Binding a strand edge and its neighboring helix on an acyl-CoA thioester hydrolase

The edge of a β-sheet poses a double chemical problem. Its backbone needs hydrogen-bond partners in precise register, while the nonpolar side chains around it need a complementary surface to shield them from water. Here the edge belongs to an acyl-CoA thioester hydrolase from Gammaproteobacteria, and the partner is a 71-residue minibinder. All structures and binding outcomes below are computed predictions, with no measurement behind them.

Target sequence: MASPGKLMHSCTLPLRWGDMDAYGHVNNVTYIRYLEEARVQMLTRMGTGLEGADQAPVVINVGFTFLQQLTYPDSVRVECYAADPGRSSFMVNYRLFAESAPEALAGEGYSKVVWIDRRTGRSVTLPDAVRSQLEN

Starting binder: SNYKQPLRVELFVDEKGENAHVILRVYPIDDGGEKILIAKLKKIRPAKEPEGYSDAMFDLLEQANPILEAN

The predicted pose of the binder on its target:
């Protein structure tokens, strides 16, 4: 896989027993919830939402490839990379690793984040604070 | 155990006038050409808070979970 971009955030999330389903492994839907949590943490650290109530980031695309099953008890490390900045958007690329097997990629994916005007639903230019972090 | 056939899930939005569809596709990522194992959609109102997109995405993922577990 080509370089996923600039590492913006990494966090470790404990698995919960309730994350598993009847198949005995973390439910596949829950992987996407781990991505969501990591992305929210990344965006918060970037200071997003400080542009006022009228503009917000939204996710319009998500892709994920399931490579390793995750089983409680364990923790998952989620790395968030930023890439491909445009006027109103950028890509977040994700890499997931189980703490029990930290050298094996458990999954990888992406999401496209777009800033919109809440009032109109139209895309808006990335906040300067966000763009500067993507460029440095 | 590890997945024997890596599967990819894609979720994306297709806007149609005042509405949008969240579309889910699941397919294997082998190099011989991809076949869509499942395709589903759910209609939403665009301009809604991120919760609207999130709810639709997770609903579709839950519907797809049996295919993901079977492969």
């Amino acid at each position: 896989m080509a370089s996923p971009g600039k590492l913006m955030h990494s966090c470790t999330l404990p698995l919960r027993w309730g994350d598993m389903d009847a198949y005995g492994h973390v439910n596949n839907v829950t992987y996407i919830r781990y991505l969501e949590e990591a992305r929210v943490q990344m965006l918060t650290r970037m200071g997003t939402g400080l542009e006022g109530a009228d503009q917000a980031p939204v996710v319009i695309n998500v892709g994920f490839t399931f490579l390793q099953q995750l089983t409680y008890p364990d923790s998952v490390r989620v790395e968030c990379y930023a890439a491909d900045p445009g006027r109103s958007s950028f890509m977040v690329n994700y890499r997931l690793f189980a703490e029990s097997a930290p050298e094996a990629l458990a999954g990888e994916g992406y999401s496209k984040v777009v800033w919109i005007d809440r009032r109109t639903g139209r895309s808006v230019t990335l906040p300067d604070a966000v763009r500067s972090q993507l460029e440095n | 155990s590890n997945y024997k056939q890596p599967l990819r899930v894609e979720l994306f939005v297709d806007e149609k006038g005042e509405n949008a569809h969240v579309i889910l596709r699941v397919y294997p990522i082998d190099d011989g050409g991809e076949k869509i194992l499942i395709a589903k959609l759910k209609k939403i109102r665009p301009a809604k808070e991120p919760e609207g997109y999130s709810d639709a995405m997770f609903d579709l993922l839950e519907q797809a979970n049996p295919i993901l577990e079977a492969n």

In the starting model, binder L7, V9, L11 and V13 pair through their backbones with target F66, F64, V62 and I60. The binder's N-terminal loop covers target F66 to Q69, and its helix lies against target V29, I32, R33 and E36. Each round alters the baseline, the best design so far, and every substitution is in the binder.

Round 1. L7I+R8E alters neighbors in the binder strand: L7 pairs with the backbone of target F66, and R8 hydrogen-bonds to target T65. The variant is predicted to bind much more weakly, and no reliable complex emerges. Branching at position 7 or charge reversal at 8 may disturb the pairing.

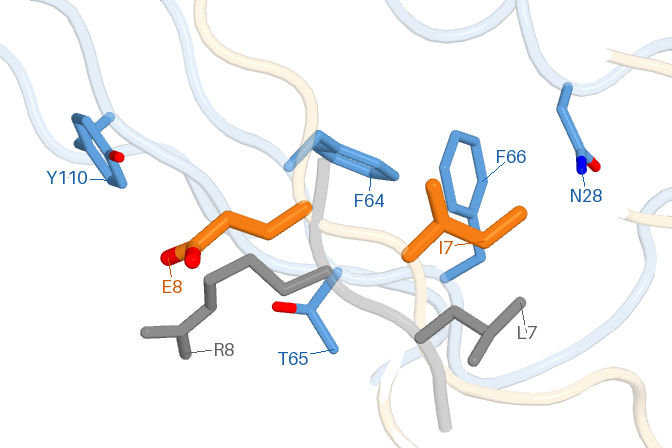
L7I+R8E near target F64, T65 and F66, with old side chains gray, new ones orange and target residues blue. Here and below, any dashes link polar atoms that lie close in one sampled model; the text goes by what most predictions agree on, which may be fewer bonds.

Round 2. R8N+E62I+L68Q replaces the arginine bonded to target T65, a helix glutamate against target V29, and a loop leucine against target N28 and F66. Predicted binding is far weaker, with no dependable placement. Asparagine's shorter reach and the loss of nonpolar cover from L68 are both plausible causes.

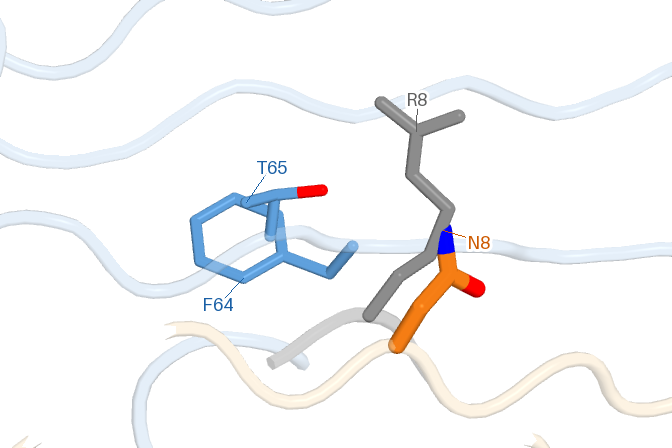
R8N beside target F64 and T65.

Round 3. In V13E+E69K, the strand valine both pairs with and rests on target I60, while the loop glutamate touches target Y23 near the like charge of target D21. This design is predicted to bind more weakly. K69 keeps the tyrosine contact, forms a salt bridge with target D21 and bonds to the backbone of target V26, but E13 only grazes target I60. The loss on the strand apparently outweighs the improved charge match.

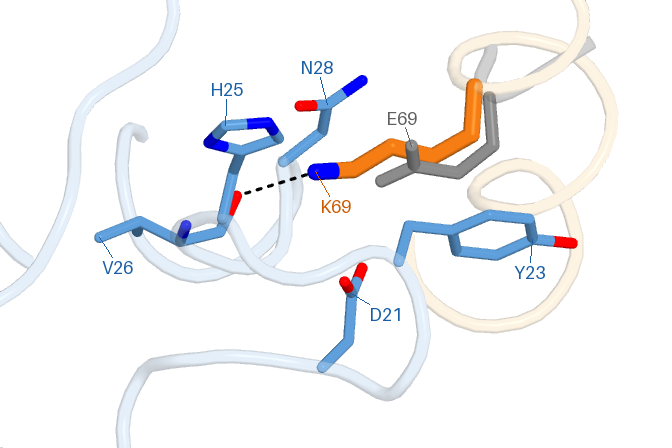
E69K among target D21, Y23 and V26.

Round 4. Y3F+E34R changes two loops. Y3 lies against target F66 to Q69 and hydrogen-bonds to target N28, whereas E34 has no lasting contact. The pair is predicted to bind more tightly and becomes the baseline. F3 keeps the packing without the hydrogen bond, R34 stays off the interface, and binder Y53 now meets target I60. The hydroxyl seems dispensable, although neither substitution can be credited alone.

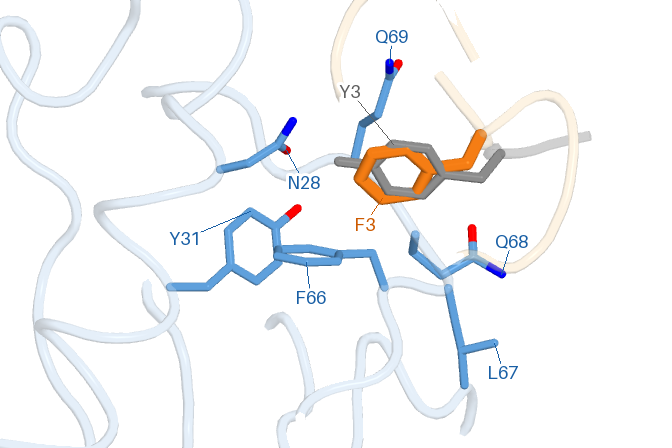
Y3F with target N28, Y31 and F66 to Q69.

Round 5. R8E+P50V exchanges the strand partner of target T65 and a helix proline resting on target V58. The result is expected to bind much more weakly, and its position is unresolved. R8E is shared with round 1, which casts suspicion on the loss of arginine.

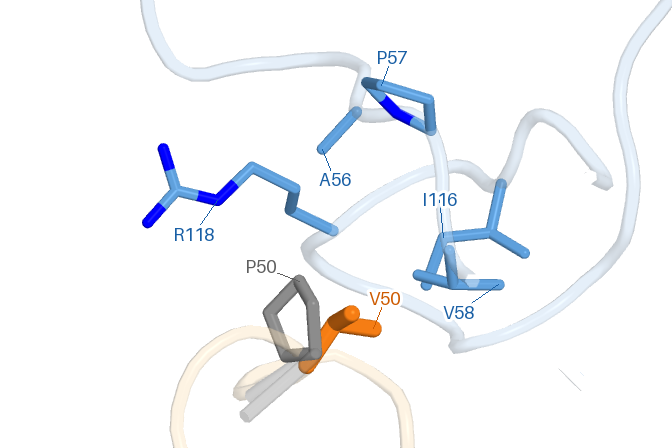
P50V near target V58, I116 and R118.

Round 6. P6R+L7Q+P50V involves the loop proline on target L67, the strand leucine paired with target F66, and the proline on target V58. Modelled binding weakens sharply. R6 and Q7 preserve the local contacts, but V50 has no stable partner, and binder V13 loses its pairing and packing with target I60. The far end of the strand appears to loosen.

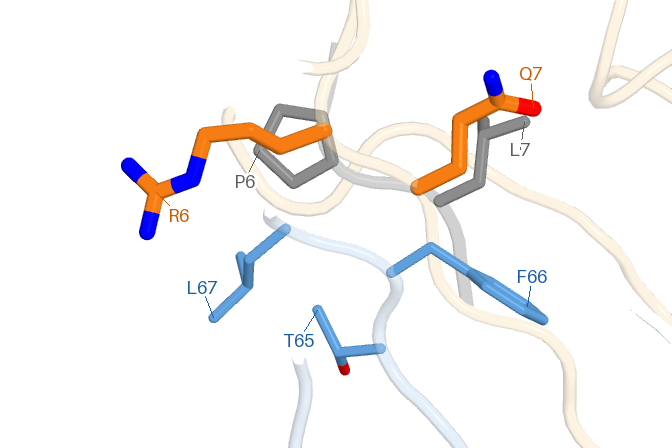
P6R+L7Q along target T65, F66 and L67.

Round 7. P6R+L7Q repeats the changes opposite target L67 and F66 while leaving P50 in place. It too is predicted to bind far more weakly, so P50V is not needed for such a loss. Q7 still pairs, but R6 merely brushes target F66 and L67. Binder P50 leaves target V58, and binder M57 meets target V59. Leucine 7 may support the strand in a way that polar glutamine cannot.

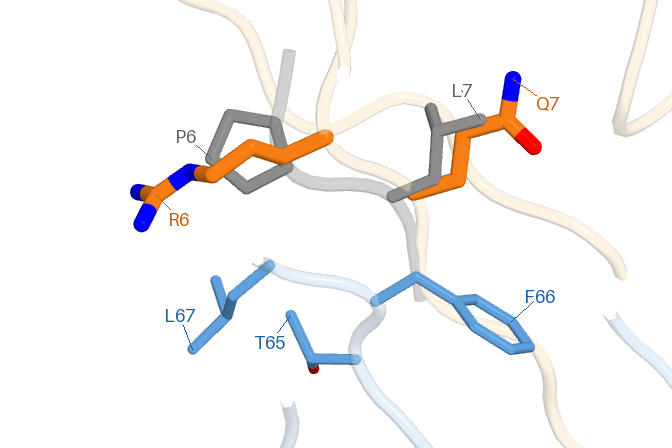
P6R+L7Q opposite target T65, F66 and L67.

Round 8. L11Y+V13L enlarges the strand residues that pair with and lean on target V62 and I60. Much weaker binding is predicted. Y11 keeps its contacts and binder E10 gains a hydrogen bond to target Y110, but L13 scarcely reaches target I60 and N61. Binder P50 and M57 also part from target V58 and I60, suggesting that the new shapes fit poorly where strand and helix converge.

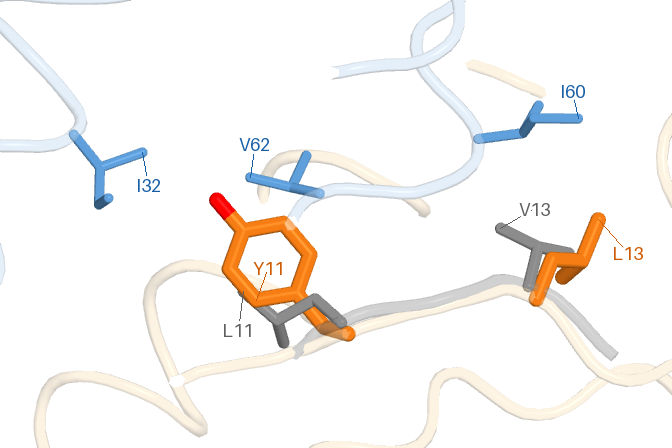
L11Y+V13L with target I32, I60 and V62.

Round 9. S1Q+F3L modifies the N-terminal loop, where S1 makes a backbone hydrogen bond with target Q69 and F3 covers target F66 to Q69. The variant is predicted to bind much more weakly and finds no convincing orientation. Leucine may be a poor stand-in for a broad aromatic face, though S1Q could contribute.

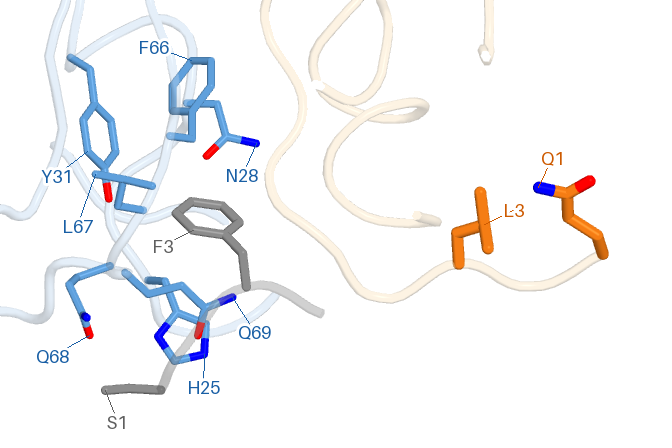
S1Q+F3L near target N28 and F66 to Q69, with the variant laid onto the earlier design's pose.

Round 10. L11K+N65L replaces the strand leucine on target V62 and a helix asparagine that skims target D21 and N27 to V29. Computed affinity falls steeply, leaving no trustworthy contacts to inspect. Placing a charged lysine against a nonpolar valine is a likely cost.

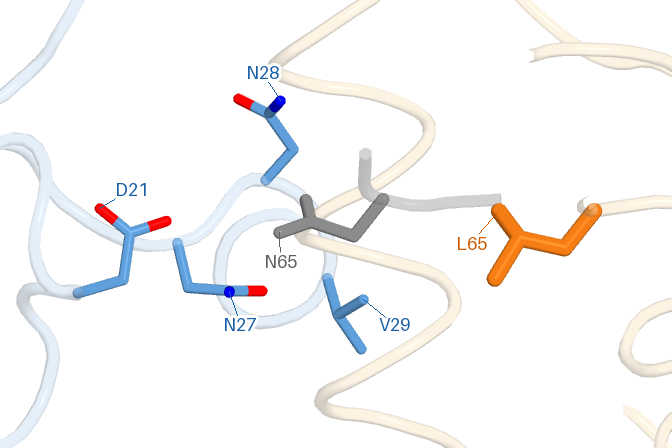
N65L near target D21, N27, N28 and V29, with the variant laid onto the earlier design's pose.

Round 11. L7Q+R8Y returns to the strand residues bonded to target F66 and T65. The design is predicted to bind far more weakly, and its docking is uncertain. Either the polar glutamine or the exchange of flexible, charged arginine for a ring could be responsible.

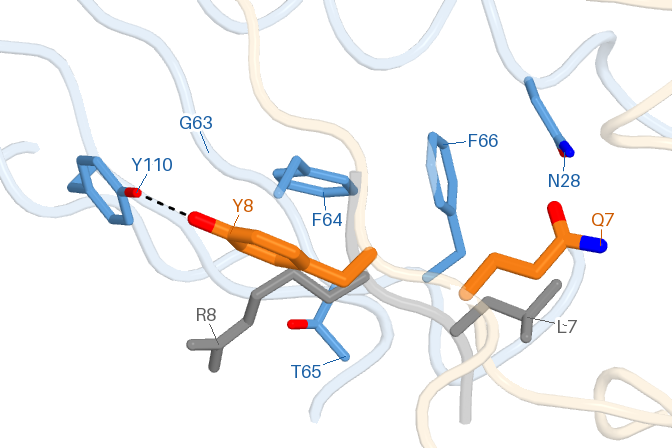
L7Q+R8Y near target F64, T65, F66 and Y110.

Round 12. M57F+E69A changes a helix methionine lying on target I60 and the glutamate beside target Y23 and D21. Binding is predicted to be much weaker, with no well-defined complex. Any relief of charge repulsion is insufficient, perhaps because a rigid ring cannot adapt as methionine does.

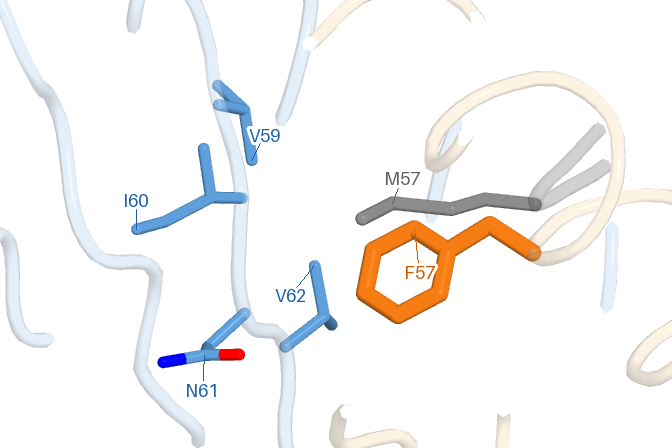
M57F beside target V59 to V62.

Round 13. P6R+V13I+P50V alters the loop, strand and helix residues touching target L67, I60 and V58, respectively. This combination is predicted to bind much more tightly and becomes the baseline. R6 stays on target L67, and I13 rests on target I60 without the backbone bond. V50 spans target V58, I116 and G121, binder E51 reaches target R118, and binder Y53 leaves target I60. Broader nonpolar packing may explain the gain, but it seems to depend on context, since P6R and P50V also occur in round 6.

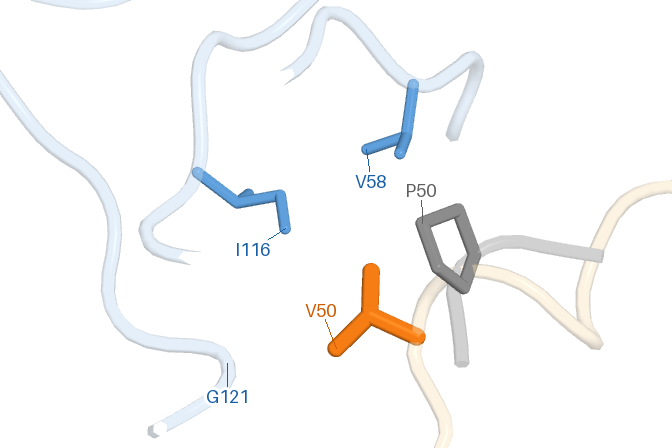
P50V with target V58, I116 and G121, with the old binder laid onto the new pose.

Round 14. F3Y+I13V+E69A restores the original residues against target F66 to Q69 and I60. It also trims E69, which now hydrogen-bonds to target H25 and N28 besides touching target Y23. The variant is predicted to bind more weakly. Y3 bonds to target N28 and Y31, V13 trades packing for backbone pairing, and A69 retains only target Y23. The new hydrogen bonds apparently do not repay what is lost.

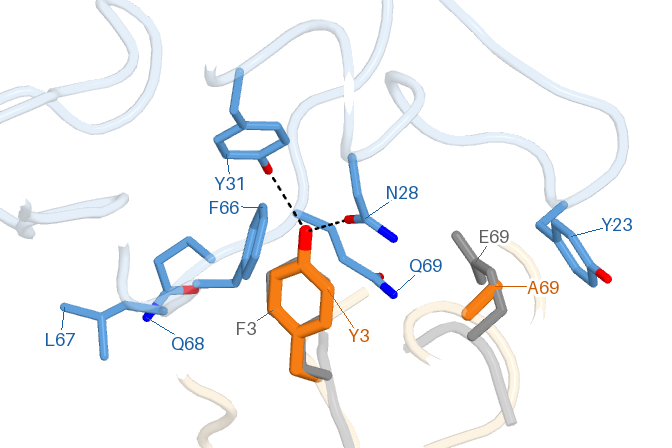
F3Y+E69A with target Y23, N28, Y31 and F66 to Q69.

Round 15. F12Q+I13T makes the strand more polar where F12 lightly touches target I60 and N61, and I13 rests on target I60. Predicted affinity drops greatly. Q12 meets target N61 and bonds to target Y110, and T13 bonds to target I60 and N61 while still packing. However, binder V9 loses its packing on target F64, and binder E69 its bond to target N28. The polar groups may gain too little to offset leaving water.

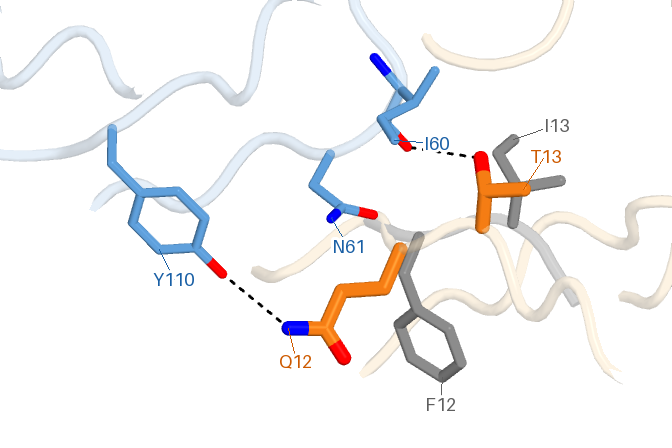
F12Q+I13T with target I60, N61 and Y110.

Round 16. L7Q+E10D+E51D affects the partner of target F66, a strand glutamate grazing target V62, G63 and Y110, and the helix glutamate salt-bridged to target R118. The design is expected to bind far more weakly. Q7 still pairs and D10 bonds to target Y110, but D51 disengages. Binder V50 loses target G121, and binder E69 its bond to target N28. Aspartate is probably too short for the bridge, although L7Q again clouds the attribution.

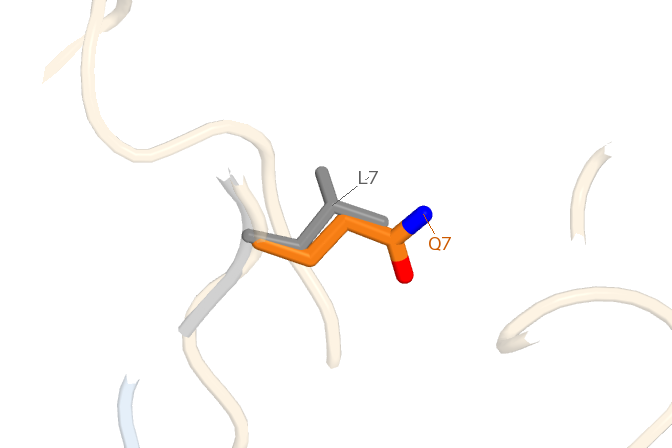
L7Q, with no target residue close enough to be drawn.

Round 17. R6L+E51W+F58D replaces the partners of target L67 and R118, along with the helix phenylalanine covering target V29, I32, R33 and E36. Weaker binding is predicted, and the binder shifts. D58 forms a salt bridge with target R33, W51 lies on target R118 without one, and L6 skims target F64 and T65. Binder Q5 takes over pairing with target F66, while binder R8 and V9 lose their bonds to the strand. New packing of binder F3 and L7 on target Y31 and I32 seems not to compensate for the slipped register.

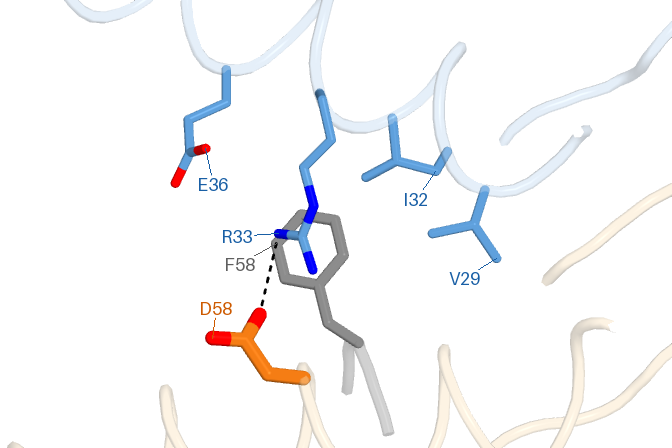
F58D facing target V29, I32, R33 and E36.

Round 18. L11V+F58G+E62M changes the leucine on target V62, the ring on the target helix, and the glutamate on target V29. The variant is predicted to bind much more weakly and cannot be placed with confidence. Smaller residues at 11 and 58 probably leave nonpolar surface uncovered, and glycine may also destabilize the binder helix.

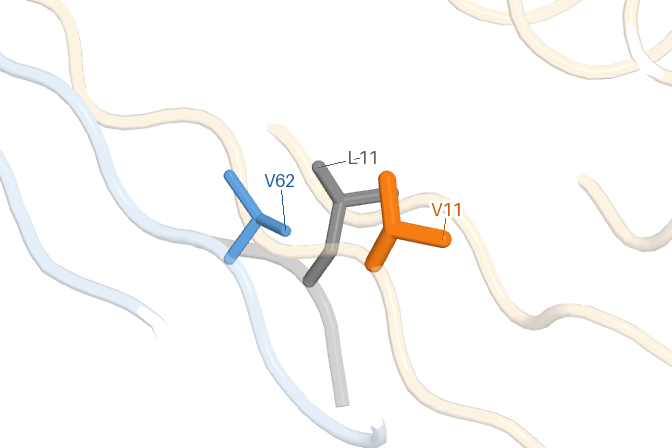
L11V beside target V62.

Round 19. In S1Y+K48T+E62L, the loop residues S1 and K48 have only glancing contacts, with target Q68 and Q69 and with target G121, while E62 leans on target V29. Modelled binding is far weaker. Y1 brushes target Q68, T48 has no persistent partner, and L62 stays on target V29. Binder V9 loses its packing on target F64, and binder E69 its bond to target N28. These modest changes do not readily explain so large a loss.

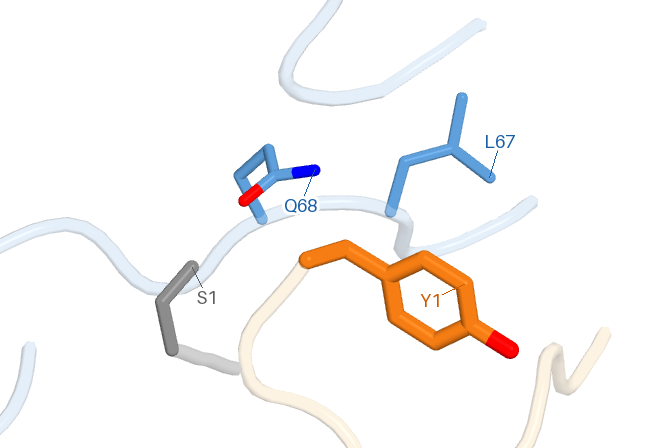
S1Y near target L67 and Q68, with the old binder laid onto the new pose.

The best design is that of round 13, which carries Y3F+P6R+V13I+E34R+P50V. It is predicted to bind much more tightly than the starting binder, through a confidently modelled interface.

Final binder: SNFKQRLRVELFIDEKGENAHVILRVYPIDDGGRKILIAKLKKIRPAKEVEGYSDAMFDLLEQANPILEAN

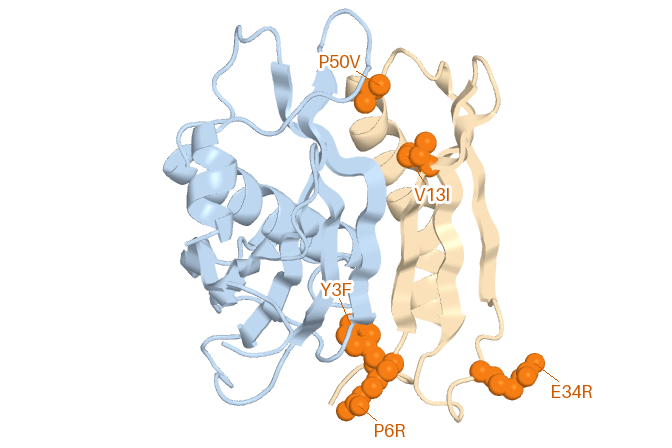
The final complex, with the target pale blue, the binder pale orange and side chains that differ from the start as orange spheres.

The predictions favor a binder that extends the target's sheet, with binder L7, V9 and L11 paired to target F66, F64 and V62, and binder R8 bonded to target T65. Around this strand they favor nonpolar cover: phenylalanine at binder position 3 against target F66 to Q69, isoleucine at 13 and methionine at 57 on target I60, valine at 50 against target V58 and I116, and binder F58 and L61 over target V29 and I32. Glutamates suit the rim, with binder E51 reaching target R118 and binder E69 reaching target H25 and N28.

Because substitutions come in groups, the cautions are inferences. The models disfavor replacing binder L7 or R8, putting polar or charged residues at 11 to 13, removing the rings at 3 and 58, and shortening E51. Shape seems to matter as well as polarity, since leucine and isoleucine at 13 accompany opposite outcomes. An added hydrogen bond or salt bridge is not expected to help when it comes at the price of strand register or close nonpolar packing.